# Side-chain changes in an antibody Fv against glutaredoxin

The target is glutaredoxin from Pseudomonadota: MKSVEIYTSPLCGFCHAAKRLLKQKGVEFSEVNVLTNPGRKQEMIQRANGGYTVPQIFIGETHVGGCDELYALEQAGKLDPLLAA

The starting Fv, with heavy (H:) and light (L:) chains each numbered sequentially, is: VH: QVQLVQSGAEVKKPGASVKVSCKASGYTFTEYDMHWVRQAPGQGLEWMGYINADDGATKYHQNFKDRVTMTRDTSISTAYMELSRLRSDDTAVYYCARLEVAHSPSYIFLYWGQGTTVTVSS VL: DIVMSQSPSSLSASVGDRVTITCKSSQSLYNSFYGLYELAWYQQKPGKSPKLLIYWADIRVSGVPDRFSGSGSGTDFTLTISSLQPEDFATYYCQQTLPNGTFGQGTKLEIK

Predicted complex (target, then binder):
């Protein structure tokens, strides 16, 4: 299982939806709250090549993108292979 | 820390226009929409619209669509709301407000300006 | 627009009282993609801007005292203040947080 990191904010509905999908997959993930950790927002933007919106999702070294991109991978049957170690 | 500081009170006559400013600090201005909400004396809050600070795209509530113009100046991190053809029932406190997250379809206003009183009287 | 109706429009209460304010929407506020209700509560003191207290019907904003709680589902929502403090005398607004963000007309809470 590859590591999963998600950057979030407390009032973010798309973050909530993305976490719901990861939980349904039985995936453990680390969550970085960018509201309470302001320096971690700049880290997110750097890792996301300028993407400043939440959520931002990383599986291993792969930048998946946000909630829409995560759900698109699932709908295409590509999320499970990406999660595999 | 996020701060939204608005321009001072205005007194206008019916038929005039008013332009309220909202200067943002403590965050990257272009990453968020700026919303505008007004409150008439003794009344509730009424959402007017928003502007995307990056590209300047706007969405206006139908009640204001033909009289409101929202703009911004990214060089000074400032948003503007201009209301034209003022009527006495436009007398209100005008607020700029921001969501916690960029570009959310959930209009949850975490940060507010201090409000700008606009009085329209003959 | 979704119509938001609050009751009562005003009430008087004493420090230490338990207060309940209700909010009713003209249609369900359920967001099936998020699995939550798009309802927020704000407090406003005279001459001040609104302050967000509760979002998604029942989640308290960090730093808001735990005597404030939200509940409800569908079209019917409640803000409860379990033990009023002197600083709680204000006007309270509910808001549906779907696009256009319609507010209730407010409930003024005064010292008895």
């Amino acid at each position: 299982m590859k590591s999963v990191e998600i950057y979030t904010s407390p009032l973010c509905g798309f973050c909530h939806a993305a976490k719901r999908l990861l939980k349904q997959k039985g995936v453990e993930f680390s969550e970085v709250n960018v509201l309470t950790n302001p320096g971690r927002k700049q880290e997110m933007i750097q890792r996301a090549n300028g993407g400043y919106t939440v959520p931002q999702i990383f599986i291993g070294e792969t930048h998946v993108g946000g909630c829409d991109e995560l759900y698109a991978l699932e709908q295409a049957g590509k999320l499970d292979p990406l999660l595999a170690a | 820390q996020v701060q939204l500081v608005q321009s001072g009170a205005e007194v206008k006559k019916p038929g005039a226009s008013v332009k309220v400013s909202c200067k943002a600090s403590g965050y990257t201005f272009t990453e968020y929409d700026m919303h505008w909400v007004r409150q008439a004396p003794g009344q509730g809050l009424e959402w007017m619209g928003y502007i995307n600070a990056d590209d300047g795209a706007t969405k206006y509530h139908q009640n204001f669509k033909d009289r409101v113009t929202m703009t911004r100046d990214t060089s000074i991190s400032t948003a503007y709301m201009e209301l034209s053809r003022l009527r006495s029932d436009d007398t209100a406190v005008y607020y700029c407000a921001r969501l916690e997250v960029a570009h959310s379809p959930s209009y949850i206003f975490l940060y507010w300006g201090q409000g700008t009183t606009v009085t329209v009287s003959s | 627009d979704i119509v938001m109706s609050q009751s009562p429009s005003s009430l008087s209460a004493s420090v230490g009282d338990r207060v309940t304010i209700t909010c009713k929407s003209s249609q369900s506020l359920y967001n099936s993609f998020y699995g939550l209700y798009e309802l927020a509560w704000y407090q406003q003191k005279p001459g001040k801007s609104p302050k967000l207290l509760i979002y998604w019907a029942d989640i308290r904003v960090s730093g808001v005292p735990d005597r404030f709680s939200g509940s409800g589902s569908g079209t019917d929502f409640t803000l409860t203040i379990s033990s009023l403090q002197p600083e709680d005398f204000a006007t309270y607004y509910c808001q549906q947080t779907l696009p256009n963000g319609t507010f209730g007309q407010g409930t003024k809470l005064e010292i008895k």

All structures and binding effects described here are computed predictions, and none has been measured.

## H:Y32->D/L:Y34->D

Consider H:Y32->D/L:Y34->D, which is predicted to worsen binding. In the starting design, our first baseline, H:Y32 in CDR-H1 hydrogen-bonds to target K41. L:Y34 in CDR-L1 rests against G13 and F14 of a target helix, while its backbone hydrogen-bonds to target H16 and R20.

With both rings replaced by short, charged side chains, the complex cannot be modelled reliably. Lost aromatic surface is a plausible cause, but neither change can be blamed alone. The baseline stays.

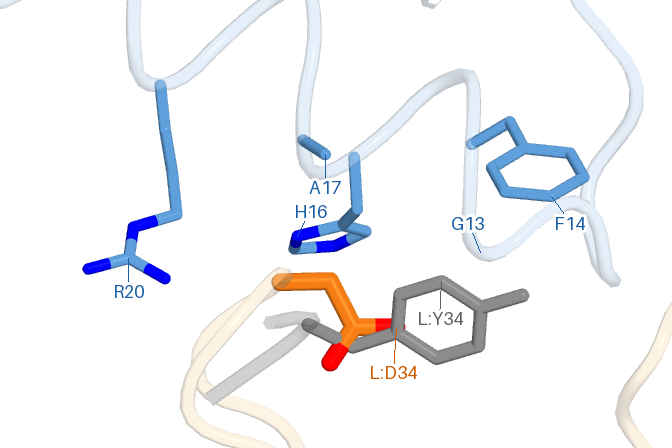
L:Y34->D, with the old side chain in gray, the new one in orange, and target G13, F14, H16, A17 and R20 in blue. Throughout, dashed lines are the polar contacts of just the one model drawn; the text counts only contacts that most of the models share.

## L:Y34->F

The interaction made by the L:Y34->F mutant is predicted to gain strength over the baseline. Phenylalanine keeps the packing against target G13 and F14 and the backbone hydrogen bonds to target H16 and R20, so the contacts do not explain the gain. The hydroxyl has no evident partner, and removing it may make the ring easier to bury. This mutant becomes the baseline.

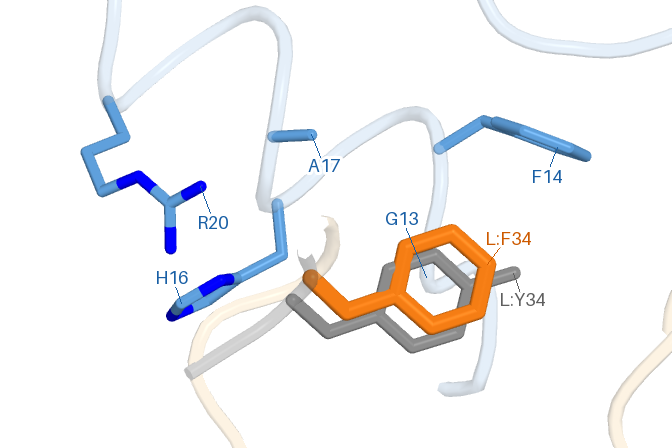
L:Y34->F beside target G13, F14, H16, A17 and R20.

## H:T30->V/H:E100->Y

H:T30->V/H:E100->Y: a far worse predicted binder. H:T30 in CDR-H1 only grazes target Y52. H:E100 in CDR-H3 is much more involved, hydrogen-bonding to target S9 and the backbone of target L11 while lying against target L11 and L35.

The mutant has no dependable binding geometry. A bulky ring probably cannot reproduce the carboxylate's hydrogen bonds, although the valine may also contribute. Neither change is kept.

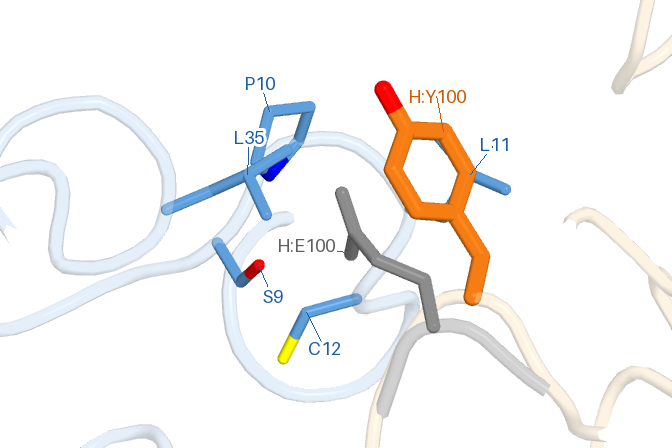
H:E100->Y laid onto the baseline's pose, near target S9, P10, L11, C12 and L35.

## H:E31->Y/H:L110->M

Against the target, the H:E31->Y/H:L110->M form is expected to perform better than the baseline. H:E31 in CDR-H1 forms a salt bridge with target K41 and leans on target Y52. Tyrosine gives up the salt bridge and keeps the packing. In CDR-H3, H:L110 has no lasting contact, whereas methionine reaches target L11.

Contact between aromatic rings, added nonpolar packing, or both may outweigh the lost charge pair, since exposed salt bridges often contribute little. Both changes enter the baseline, with the credit undivided.

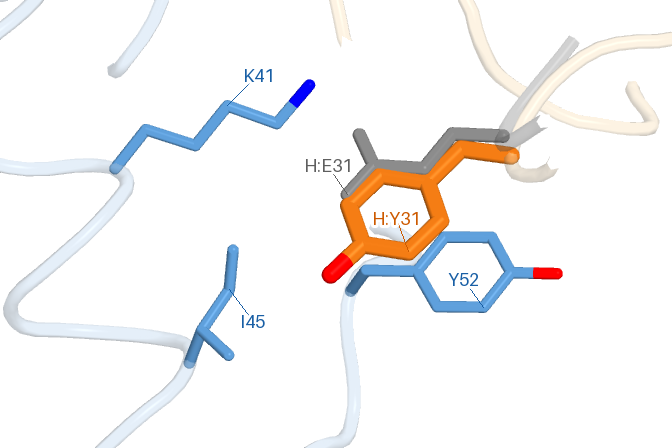
H:E31->Y with target K41, I45 and Y52.

## L:F34->W

Consider L:F34->W, which is predicted to leave binding about where it is. Tryptophan covers target G13 and F14 as phenylalanine does, and the backbone still bonds to target H16 and R20. The site appears to accept a larger ring without rewarding it. The baseline retains L:F34.

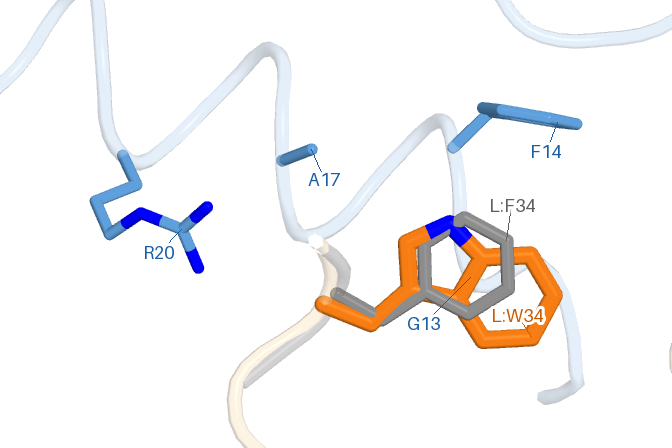
L:F34->W next to target G13, F14, A17 and R20.

## H:I108->A/L:G35->T

The modelled interaction of the H:I108->A/L:G35->T mutant loses strength against the baseline. H:I108 in CDR-H3 sits against target L11, which the shorter alanine scarcely reaches. L:G35 in CDR-L1 only brushes target H16 and R20, and threonine adds a hydrogen bond to that arginine. H:V101 also picks up contact with target V54.

New contacts therefore do not guarantee a gain. Thinner packing around target L11 may be the cost, or the light-chain loop may need glycine's flexibility. Both changes are dropped.

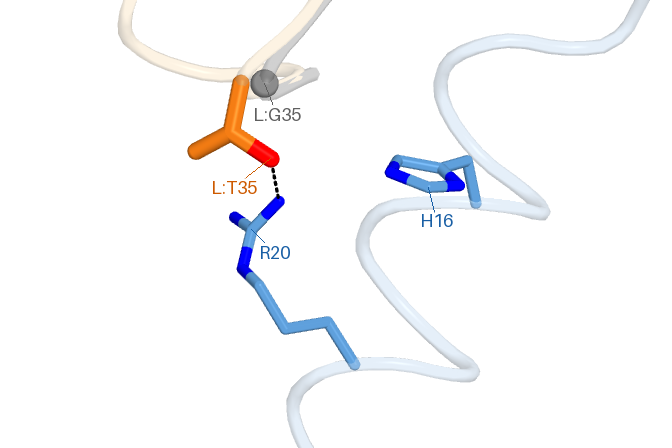
L:G35->T with target H16 and R20.

## H:D55->N

H:D55->N: essentially no change in predicted binding. Neither aspartate nor asparagine at this CDR-H2 position keeps in contact with the target, which is probably why removing the charge matters little. The baseline keeps H:D55.

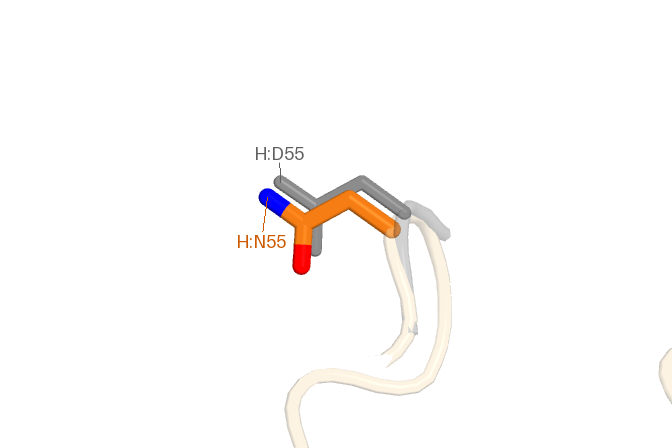
H:D55->N, with no target residue close enough to be drawn.

## L:V61->L

Against the target, the L:V61->L form is predicted to outperform the baseline. Valine in CDR-L2 makes no persistent contact, and the longer leucine just reaches target L11 and L35. Elsewhere, L:W56 gains a hydrogen bond to the backbone of target P10, while H:E100 and H:M110 lose their packing against target L11.

Because leucine's own contact is so light, the benefit may come from the way its neighbors settle around this target loop. L:L61 joins the baseline.

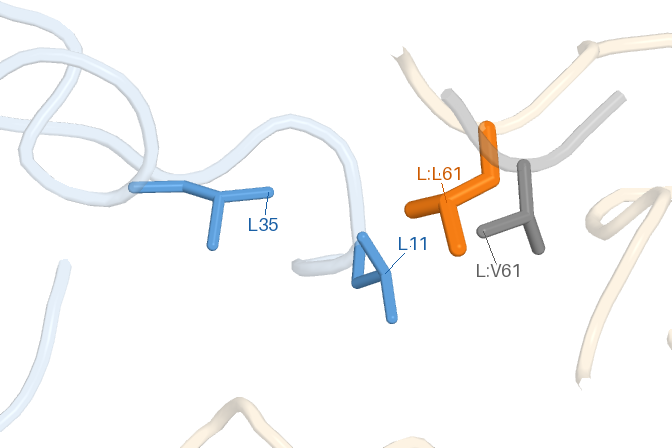
L:V61->L near target L11 and L35.

## H:Y32->S

Consider H:Y32->S, which is computed to worsen binding greatly. The tyrosine hydrogen-bonds to target K41, whereas serine has no stable contact with the target. Both carry a hydroxyl, so this single change suggests that the ring matters, whether by holding that group within reach of the lysine or by supporting CDR-H1. The tyrosine stays.

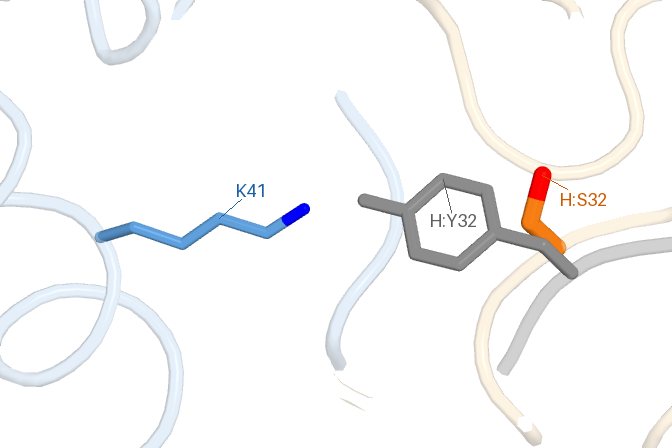
H:Y32->S with target K41.

## L:F33->Y/L:F34->N

The interaction made by the L:F33->Y/L:F34->N mutant is predicted to be far weaker than the baseline's. L:F33 in CDR-L1 nestles among target F14, A17, C67 and Y71. Tyrosine keeps most of this packing and the backbone bond to target R20, but loses target Y71 and gains a hydrogen bond to target D68. L:N34 touches only target G13, giving up target F14 and the backbone bonds to target H16 and R20.

Farther off, L:W56 trades its bond to target P10 for contact with target C12, and H:E100 regains target L11. Added polarity seems poorly suited to the largely nonpolar patch around target F14, though the changes are not tested separately. Neither is carried forward.

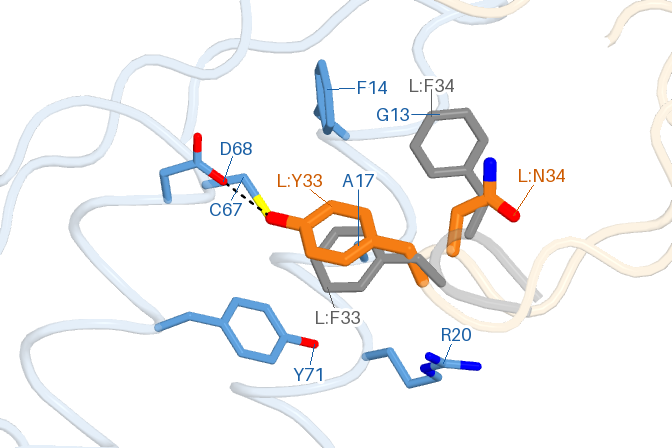
L:F33->Y/L:F34->N among target G13, F14, A17, R20, C67, D68 and Y71.

## H:V101->D/H:I108->L

H:V101->D/H:I108->L: a much poorer binder, by prediction. H:V101 in CDR-H3 contacts target L11 and C12, and aspartate retains only the cysteine. H:L108 meets target L11 as isoleucine does. Meanwhile H:H103 leaves target Y52 for target F14 and T53, L:F33 loses target Y71, and H:E100 regains target L11.

A charge placed against nonpolar surface is the likelier cause, since it must shed water without finding a partner, but leucine's different shape may also count. The baseline is unchanged.

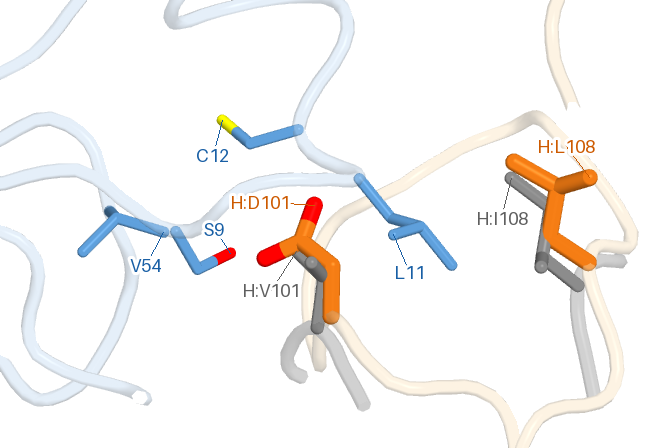
H:V101->D/H:I108->L with target S9, L11, C12 and V54.

## H:E100->R

Against the target, the H:E100->R form is expected to perform far worse than the baseline. Glutamate here hydrogen-bonds to target S9 and rests on target L35. With arginine, the Fv cannot be placed on the target with confidence. Arginine is longer, opposite in charge and a hydrogen-bond donor, so the site may require a compact acceptor. H:E100 remains.

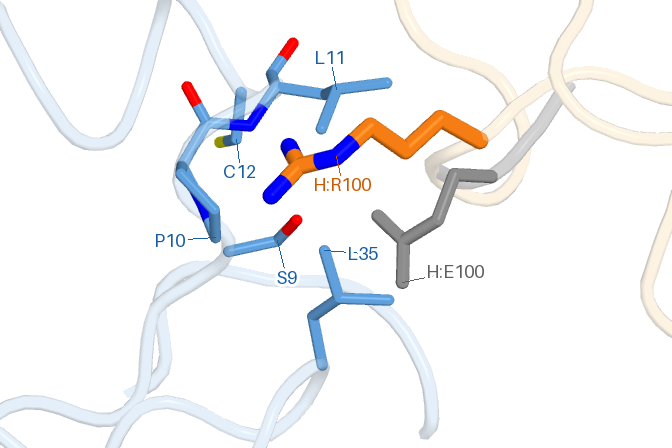
H:E100->R overlaid on the baseline's pose, with target S9, P10, L11, C12 and L35.

## H:H103->F/L:F34->V

Consider H:H103->F/L:F34->V, which sharply weakens predicted binding. H:H103 in CDR-H3 both hydrogen-bonds to target Y52 and lies against it. Phenylalanine cannot form that bond and contacts target T53 instead. L:V34 preserves the backbone bonds to target H16 and R20 and the contact with target G13, but falls short of target F14.

Each position thus loses an aromatic partner, and either loss could matter. Both changes are set aside.

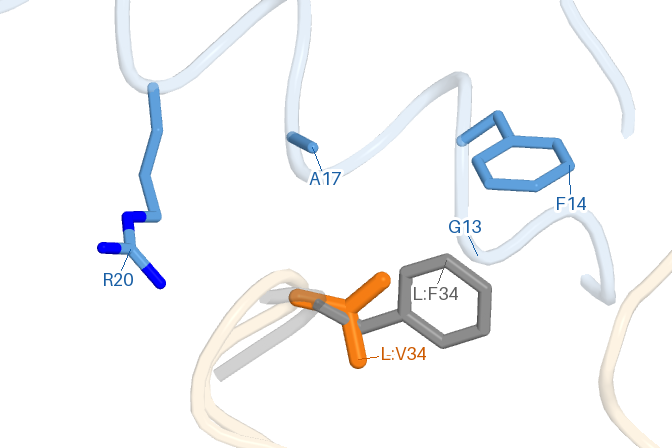
L:F34->V beside target G13, F14, A17 and R20.

## H:H103->E/L:L61->I

The computed interaction of the H:H103->E/L:L61->I mutant loses strength relative to the baseline. Glutamate keeps the hydrogen bond to target Y52, but its packing moves to target T53. L:I61 meets target L11 more fully than leucine does. The hydrogen bond to the target P10 backbone passes from L:W56 to L:Y55, while L:W56 gains contact with target C12 and H:E100 with target L11.

One reading is that a hydrogen bond alone cannot replace histidine's ring against target Y52, although the other rearrangements leave this uncertain. The baseline stands.

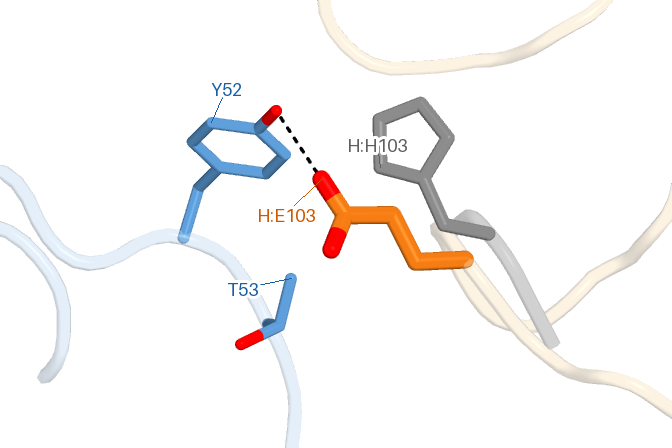
H:H103->E with target Y52 and T53.

## H:E100->W

H:E100->W: a far weaker binder in the prediction. Glutamate's bond to target S9 and packing against target L35 give way to a complex with no well-defined arrangement. Tryptophan, like tyrosine and arginine, is larger than glutamate and lacks its carboxylate, so crowding and lost hydrogen bonding are both plausible causes. The change is not kept.

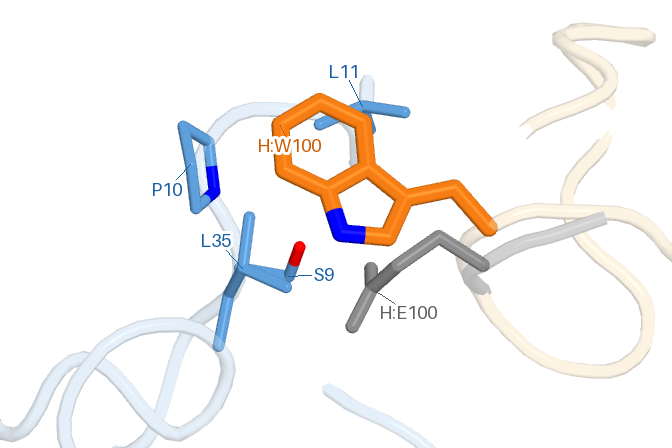
H:E100->W superimposed on the baseline's pose, near target S9, P10, L11 and L35.

## The resulting design

The best design of the series carries H:E31->Y/H:L110->M/L:Y34->F/L:V61->L. It is predicted to bind far better than the start, and its interface is modelled with confidence.

Its sequence is: VH: QVQLVQSGAEVKKPGASVKVSCKASGYTFTYYDMHWVRQAPGQGLEWMGYINADDGATKYHQNFKDRVTMTRDTSISTAYMELSRLRSDDTAVYYCARLEVAHSPSYIFMYWGQGTTVTVSS VL: DIVMSQSPSSLSASVGDRVTITCKSSQSLYNSFFGLYELAWYQQKPGKSPKLLIYWADIRLSGVPDRFSGSGSGTDFTLTISSLQPEDFATYYCQQTLPNGTFGQGTKLEIK

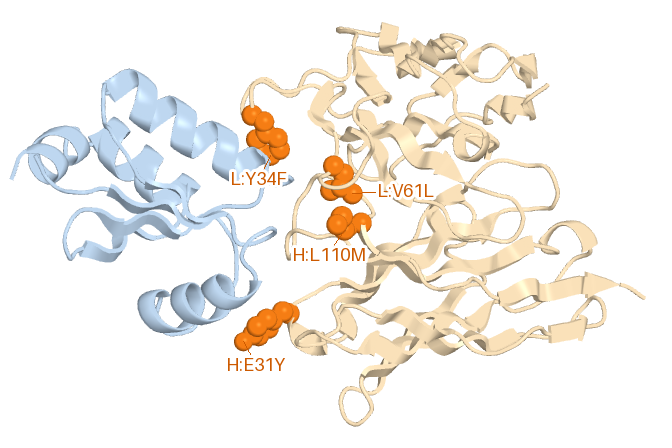
The whole final complex, with the target in pale blue, the binder in pale orange, and side chains that differ from the start as orange spheres.

## What this target wants from a binder

Around the target loop from S9 to C12, the predictions favor glutamate at H:100, bonded to target S9, together with nonpolar cover for target L11 from H:V101, H:I108, L:Y55 and L:W56. At the edge of this patch, they prefer leucine to valine at L:61.

Around target F14, they favor nonpolar aromatic rings. L:F33 reaches across to target C67 and Y71, and at L:34 phenylalanine does better than tyrosine, with tryptophan about equal to phenylalanine. The loop's backbone supplies the hydrogen bonds to target H16 and R20.

Near target K41 and Y52, they favor rings that can also hydrogen-bond, namely H:Y32 and H:H103. H:Y31 also lies against target Y52, though its benefit is seen only together with H:M110.

The predictions argue most directly against bulky replacements for H:E100 and against shortening H:Y32 to serine. Less certainly, because the evidence comes from paired changes, they disfavor small or charged residues at L:34, a charge at H:101, trimming H:I108 and replacing H:H103.